# Changing a minibinder against TonB

The target is the energy transducer TonB from Pseudacidovorax, possibly a single domain of it: MKKLPAFLTLCFIFATGCATQHDTSKPTVIRSTPCPVAYPAEARANRWEGSALVSVLVESDGSVSEALIARSSGYEPLDQEALRLAKCMRYKPASDHGASRAAWMELPFKFLLAR

The starting binder has 88 residues: MKKLKSFEIYVYSKDDDDDDYDYYLLEYYEDDDSYYIELYYYNKNGEYKKAKPYVKDYEDIYDAIKDLLSDKYDEFVVNESFDIEEEE

Backbone model:
């Protein structure tokens, strides 16, 4: 059973009010379906935390044709999970004067363990 | 009031804990000399609940995330959103 949120903030960006529309827009992540998290077991066992920066090439149809580590977390298992998450996410493509186009996007992933 | 950042927090599901949650959206605001956080979460059914606004002076938002969520979750993957909306 789904209930529409009472807030306007969902998917937000709200379509209402004074939305500023530029001639171009960058790719954005679509949050319609969660990507399962899988903290790597080796990283959890060793208490590894870190940040990985992933670059993805978002095509004009929203698909990802390339994904690569732009900055390593310092731990290969964390970097591999960041790549998996980046490929699992869905994207709205970049737009230029109403036309979709391919563009790169950078996604920072921070891996944290509980205190 | 000015929104500074928003964060998507992906949590590892635990077998015996609250399995209504899939991920969280954290919005972090500044107003004069105060900071406050609004936390939203969505369960696996797409239902959401707004957490109570929480005011605390954090300089490291990752410490705030751990403070708010470590009682329920052991592991987090946080994606910082740079799509910060202009304040209207």
């Amino acid at each position: 059973m789904k209930k529409l949120p009472a807030f306007l903030t969902l998917c937000f960006i709200f379509a209402t009010g004074c939305a500023t529309q530029h001639d171009t827009s960058k790719p954005t992540v679509i949050r319609s379906t969660p990507c399962p998290v899988a903290y790597p077991a080796e990283a959890r066992a060793n208490r590894w935390e870190g940040s990985a920066l992933v670059s993805v090439l978002v095509e004009s149809d929203g698909s990802v044709s390339e994904a690569l580590i732009a900055r390593s977390s310092g731990y290969e298992p964390l970097d591999q999970e960041a790549l998996r998450l980046a490929k699992c996410m869905r994207y709205k493509p970049a737009s230029d004067h109403g036309a979709s186009r391919a563009a790169w996007m950078e996604l920072p992933f921070k891996f944290l363990l509980a205190r | 009031m000015k929104k500074l950042k928003s964060f998507e927090i992906y949590v590892y599901s635990k077998d015996d804990d609250d399995d209504d949650y899939d991920y969280y959206l954290l919005e972090y605001y500044e107003d004069d000399d105060s900071y406050y956080i609004e936390l939203y979460y969505y369960n696996k059914n797409g239902e959401y609940k707004k957490a109570k606004p929480y005011v605390k002076d954090y300089e490291d938002i990752y410490d705030a995330i751990k403070d708010l969520l470590s009682d329920k979750y052991d592991e987090f993957v946080v994606n910082e959103s740079f799509d910060i909306e202009e304040e209207e």

The site centers on a TonB strand running from Leu107 to Leu113. Binder strand 6 pairs with it through backbone hydrogen bonds, binder helix 1 lies over target Lys110, Leu112 and Arg115, and binder strand 1 reaches target Arg31 and Val37.

All structures and effects on binding here are computed, and none has been tested experimentally. Each variant is built on the current lead, initially the starting binder, and compared with it. Changes always refer to the binder.

## p.Tyr12Ile and p.Asp67Glu

Problem: Tyr12 in strand 1 grazes target Val37, and Asp67 in helix 1 forms a salt bridge with target Arg115. What do isoleucine and glutamate do?

Solution: The pair is predicted to be neutral, so the lead stays. Ile12 packs against target Val37 and Ala38, while helix 1 loses several contacts with Arg115. Gain and loss may cancel.

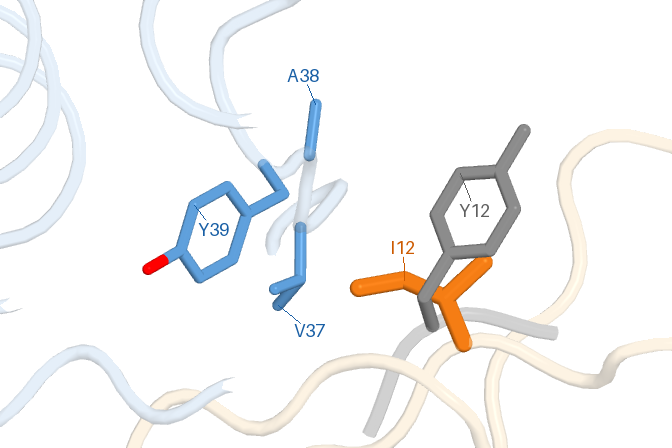
p.Tyr12Ile, old side chain gray and new orange, with target Val37, Ala38 and Tyr39 in blue. Throughout, dashed lines are the polar contacts of just the one model drawn; some don't hold up in repeat predictions, and the text doesn't count them.

## p.Val78Trp

Problem: Val78 in strand 6 pairs its backbone with target Lys110. How does tryptophan fare here?

Solution: Computed binding goes down sharply. No reliable bound arrangement emerges, perhaps because the bulky ring obstructs strand pairing.

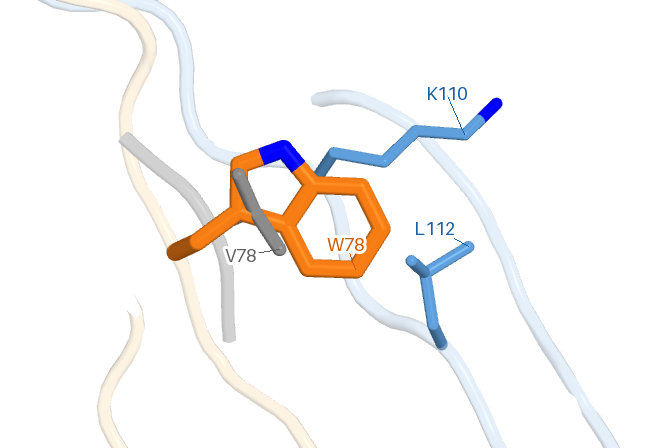
p.Val78Trp overlaid on the earlier pose, with target Lys110 and Leu112.

## p.Phe76Leu, p.Val78Ser and p.Glu86Asp

Problem: In strand 6, Phe76 covers target Leu112 to Ala114 and pairs with Leu112, while Val78 pairs with Lys110. Glu86 in strand 7 has no stable partner. What if they become leucine, serine and aspartate?

Solution: The changes are expected to reduce affinity. The binder sits differently, and none of the three holds a contact. Smaller side chains may anchor strand 6 less well.

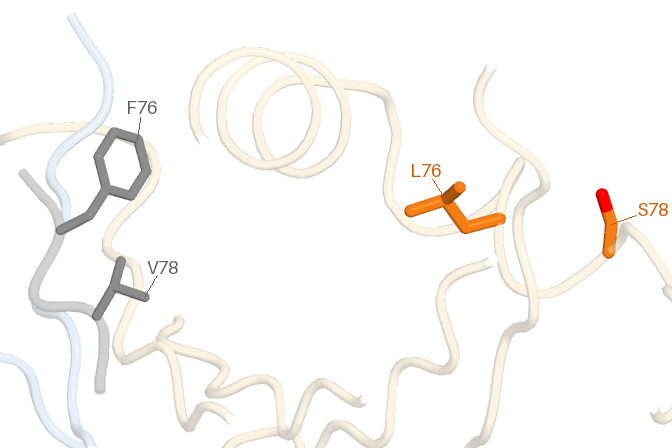
p.Phe76Leu and p.Val78Ser, with the earlier binder overlaid on the variant's pose.

## p.Tyr12Phe

Problem: Tyr12 only brushes target Val37. What follows from removing its hydroxyl?

Solution: Computed binding goes up, and this variant becomes the current lead. Phe12 rests against target Val37 and Ala38, a nonpolar patch that probably favors the plain ring. Binder Glu80 gains contact with target Pro108, although binder Glu8 and Asp63 lose salt bridges.

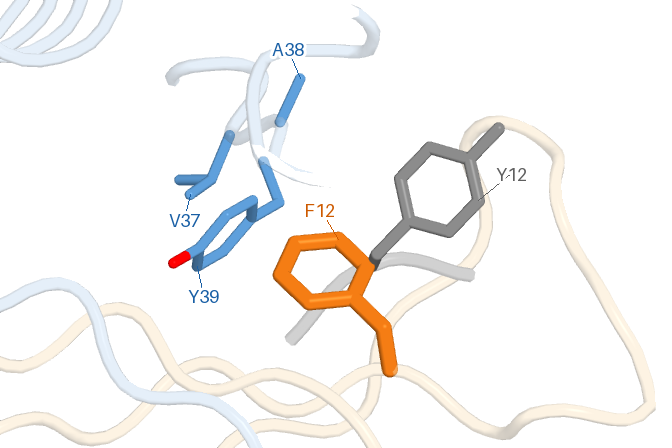
p.Tyr12Phe with target Val37, Ala38 and Tyr39.

## p.Tyr10Arg

Problem: Tyr10 in strand 1 leans on target Val37. What does a positively charged arginine do?

Solution: The score is about level, and the change is set aside. Arg10 still touches Val37, presumably through its hydrocarbon stem.

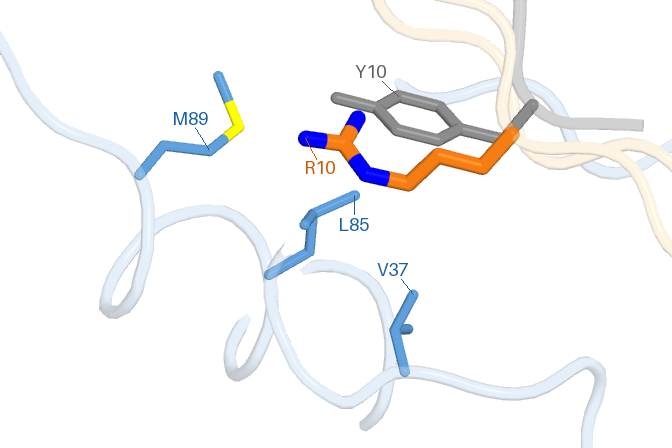
p.Tyr10Arg with target Val37, Leu85 and Met89.

## p.Ser70Phe and p.Glu80Tyr

Problem: Loop residue Ser70 touches target Ala114, and Glu80 in strand 6 touches target Pro108. What if both become aromatic?

Solution: The pair is predicted to be strongly deleterious. The binder cannot be placed with confidence, and either ring might crowd an end of the paired strands.

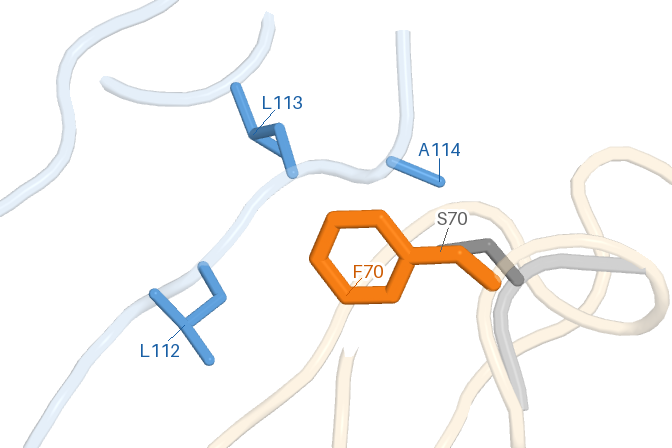
p.Ser70Phe with target Leu112, Leu113 and Ala114.

## p.Tyr73Phe, p.Val77Phe and p.Val78Ser

Problem: Loop residue Tyr73 skims target Ala114. In strand 6, Val77 contacts target Val37 and Phe111, and Val78 pairs with Lys110. How do two phenylalanines and a serine compare?

Solution: The variant is far inferior by the score, and its placement is uncertain. Crowding at position 77 or serine's weaker preference for strands could be responsible.

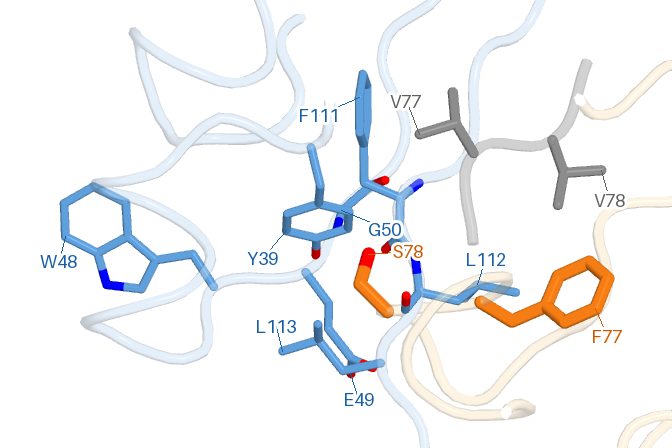
p.Val77Phe and p.Val78Ser overlaid on the earlier pose, near target Tyr39, Trp48 and Phe111.

## p.Tyr10Met, p.Phe76Tyr and p.Glu85Asp

Problem: Tyr10 contacts target Val37, and Phe76 covers target Leu112 to Ala114. Glu85 in strand 7 pairs with target Arg31 and forms a salt bridge with Lys92. What do methionine, tyrosine and aspartate bring?

Solution: Computed binding drops steeply. The binder shifts, Met10 merely grazes target Met89, Tyr76 loses target Leu113, and Asp85 holds neither partner. Aspartate may be too short, though its effect is not isolated.

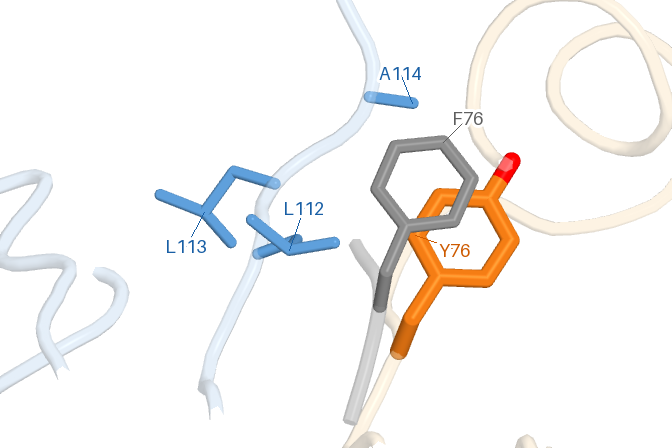
p.Phe76Tyr with target Leu112, Leu113 and Ala114.

## p.Tyr62Asp

Problem: Tyr62 in helix 1 lies against target Lys110 and Leu112. What happens with a small acidic residue?

Solution: Expected affinity hardly moves, so the lead stands. Asp62 keeps both contacts and adds a salt bridge to Lys110. The binder also shifts, and its Lys66 loses a hydrogen bond to target Leu113, possibly offsetting the gain.

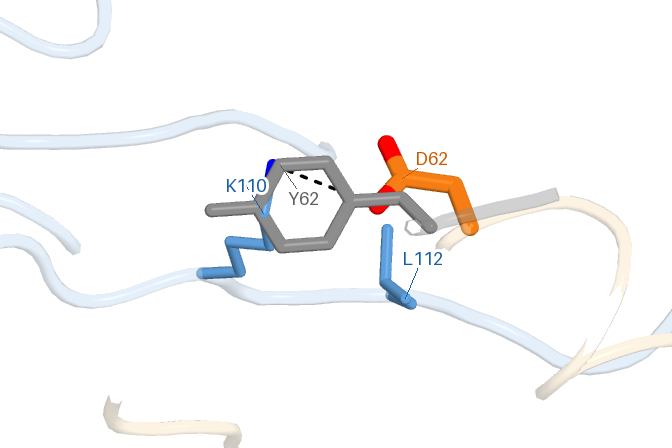
p.Tyr62Asp with target Lys110 and Leu112.

## p.Glu75Met and p.Val77Ile

Problem: Glu75 in strand 6 lies against target Tyr39, Arg44 and Leu113, forming a salt bridge with Arg44. Val77 touches target Val37 and Phe111. What do methionine and isoleucine do?

Solution: Together they are expected to enhance affinity, and both enter the current lead. Met75 keeps the packing without the bridge, Ile77 contacts target Tyr39 and Phe111, and binder Tyr10 reaches target Leu85. Fuller nonpolar packing apparently outweighs the lost charge pair.

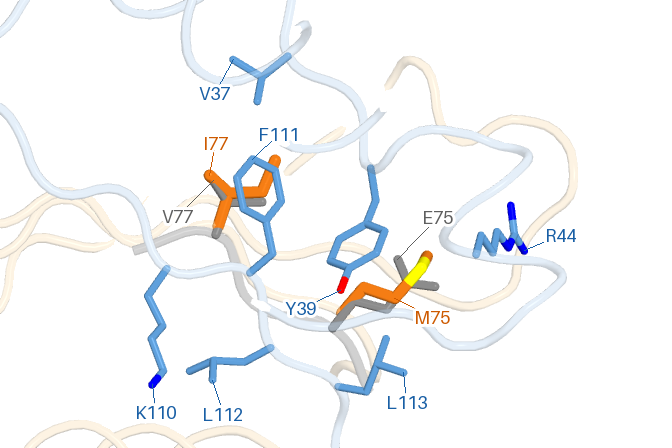
p.Glu75Met and p.Val77Ile near target Tyr39, Arg44, Phe111 and Leu113.

## p.Lys66Val

Problem: Lys66 in helix 1 forms a salt bridge with target Glu49, bonds to the Leu113 backbone, and touches Leu112 and Arg115. What if it becomes valine?

Solution: The change is predicted to be neutral and is not kept. Val66 retains only target Leu112, suggesting that lysine's polar contacts add little overall.

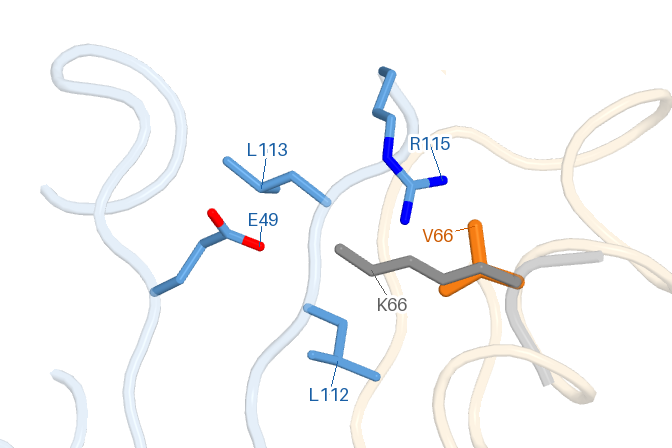
p.Lys66Val with target Glu49, Leu112, Leu113 and Arg115.

## p.Lys66Leu and p.Glu80Lys

Problem: Lys66 has those same partners, while Glu80 meets target Pro108 through packing and a backbone hydrogen bond. How do leucine and a charge reversal fare?

Solution: Computed binding goes down. The binder shifts, Leu66 touches only target Leu112, and Lys80 scarcely reaches Pro108. Since position 66 tolerates valine, weakened pairing at position 80 seems the likelier cause.

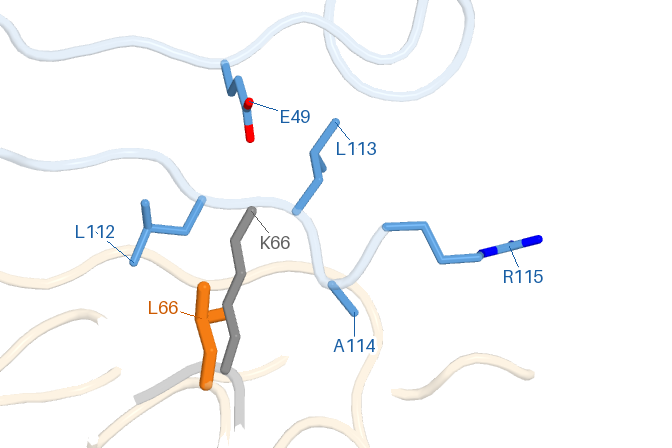
p.Lys66Leu with target Glu49 and Leu112 to Arg115.

## p.Asp67Trp

Problem: Asp67 pairs its charge with target Arg115. What does tryptophan do in its place?

Solution: This variant is inferior by the score. Trp67 finds no lasting partner, and binder Tyr10 loses target Leu85. The earlier Glu67 variant loses the bridge without net cost, so tryptophan's bulk may also matter.

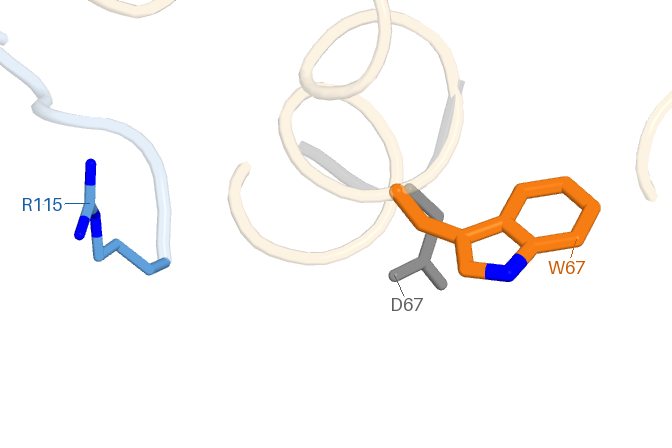
p.Asp67Trp with target Arg115.

## p.Tyr21Glu and p.Phe76Asn

Problem: Loop residue Tyr21 bonds to the target Cys35 backbone and touches Val37, while Phe76 covers target Leu112 to Ala114. What if glutamate and asparagine replace the rings?

Solution: The pair is expected to reduce affinity greatly. No dependable complex is modeled, plausibly because two nonpolar anchors disappear together.

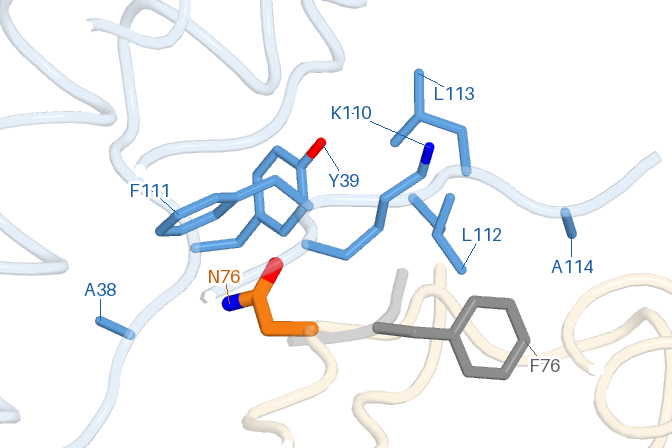
p.Phe76Asn overlaid on the earlier pose, near target Lys110 to Ala114.

## p.Tyr10Ser and p.Phe12Tyr

Problem: Tyr10 contacts target Val37 and Leu85, and Phe12 spans target Val37 to Tyr39. What comes of shrinking one and restoring the other's hydroxyl?

Solution: Computed binding falls a long way. Both residues now pack only against Val37, although Tyr12 bonds to the target backbone at Val37 and Ala38. Binder strand 7 also loses its pairing with target Val29 and Arg31. The new bonds apparently cannot repay these losses.

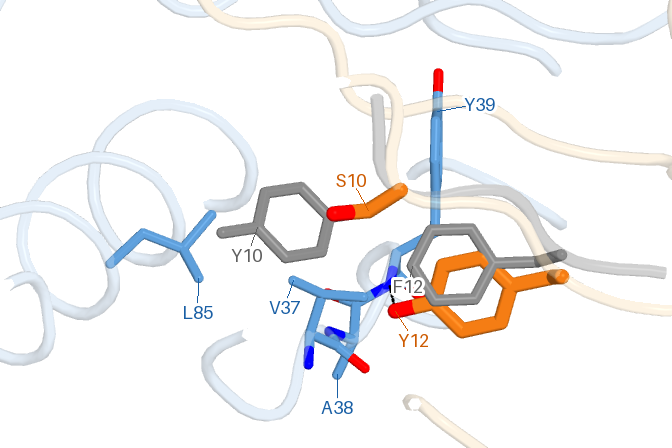
p.Tyr10Ser and p.Phe12Tyr with target Val37, Ala38, Tyr39 and Leu85.

## p.Asp74Trp

Problem: Asp74 in strand 6 pairs its backbone with target Ala114. How does a large aromatic residue compare?

Solution: It is predicted to be highly deleterious. Trp74 keeps the pairing and adds contact with target Arg44, while binder Tyr10 loses target Leu85. These contacts do not explain so large a drop.

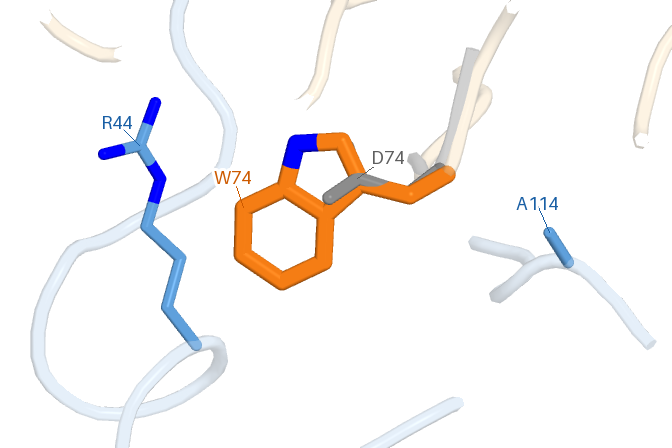
p.Asp74Trp with target Arg44 and Ala114.

## p.Lys2Gln, p.Tyr62Trp and p.Met75Leu

Problem: Lys2 in strand 1 has no regular partner, Tyr62 touches target Lys110 and Leu112, and Met75 touches target Tyr39, Arg44 and Leu113. What do glutamine, tryptophan and leucine do?

Solution: By the score, the variant is much inferior. The changed positions keep their partners, but binder Tyr10, Phe76 and Ile84 lose packing. Altered side-chain shapes may disturb the wider fit, with no single change clearly responsible.

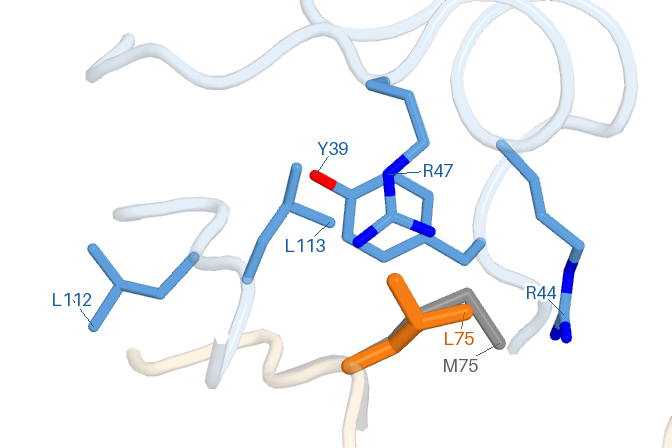
p.Met75Leu near target Tyr39, Arg44, Arg47 and Leu113.

## p.Tyr48His, p.Lys66Leu and p.Asn79Ile

Problem: Tyr48 in strand 4 makes no lasting target contact. Lys66 engages target Glu49, Leu112, Leu113 and Arg115, and Asn79 in strand 6 touches target Phe109. What do histidine, leucine and isoleucine bring?

Solution: The set is predicted to be beneficial and gives the new current lead. His48 stays out of contact, Leu66 keeps only target Leu112, and Ile79 contacts target Met89 as well as Phe109. Isoleucine probably suits both the strand and this nonpolar patch, though its contribution is not isolated.

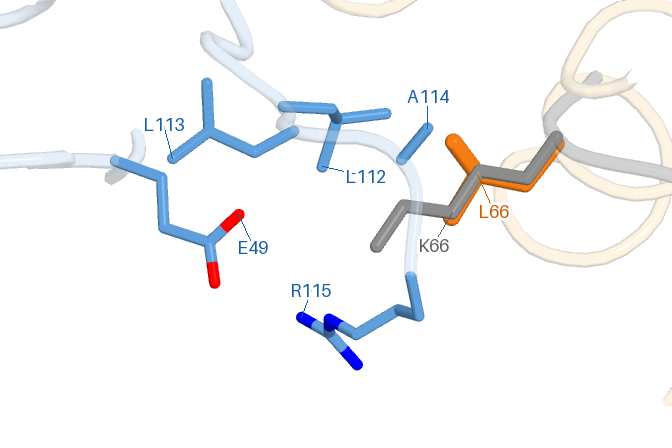
p.Lys66Leu with target Glu49 and Leu112 to Arg115.

## The final design

This last lead is the best overall, far superior to the start by the score: MKKLKSFEIYVFSKDDDDDDYDYYLLEYYEDDDSYYIELYYYNKNGEHKKAKPYVKDYEDIYDAILDLLSDKYDMFIVIESFDIEEEE

It carries p.Tyr12Phe, p.Tyr48His, p.Lys66Leu, p.Glu75Met, p.Val77Ile and p.Asn79Ile.

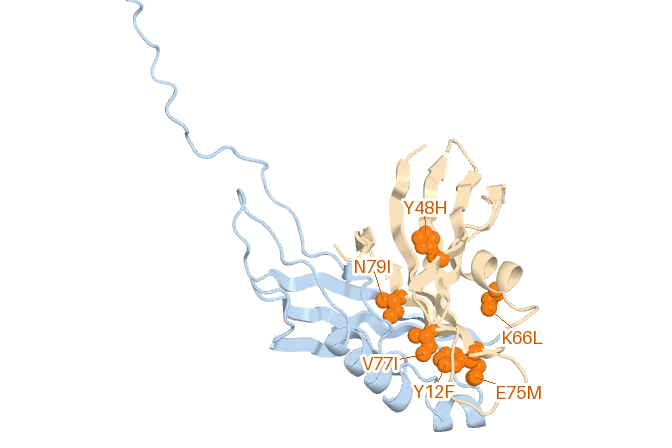
The final complex, target pale blue and binder pale orange, with side chains that differ from the start as orange spheres.

## What TonB wants from a binder

The predictions favor backbone pairing from binder positions 74, 76, 78 and 80 to target Ala114, Leu112, Lys110 and Pro108. Between these, they favor nonpolar side chains: Met75 and Ile77 around target Tyr39, and Ile79 against target Met89 and Phe109. Binder Phe76 covers target Leu112, binder Phe12 covers target Val37 to Tyr39, and binder Glu85 pairs with a second target strand at Val29 and Arg31.

Binder positions 10, 62 and 66 accept some variety, and an added salt bridge need not raise computed binding. The predictions disfavor tryptophan at 67, 74 and 78. On the less direct evidence of combined changes, they also favor keeping Phe76, Val78, Glu80 and Glu85, and avoiding an aromatic ring at 77.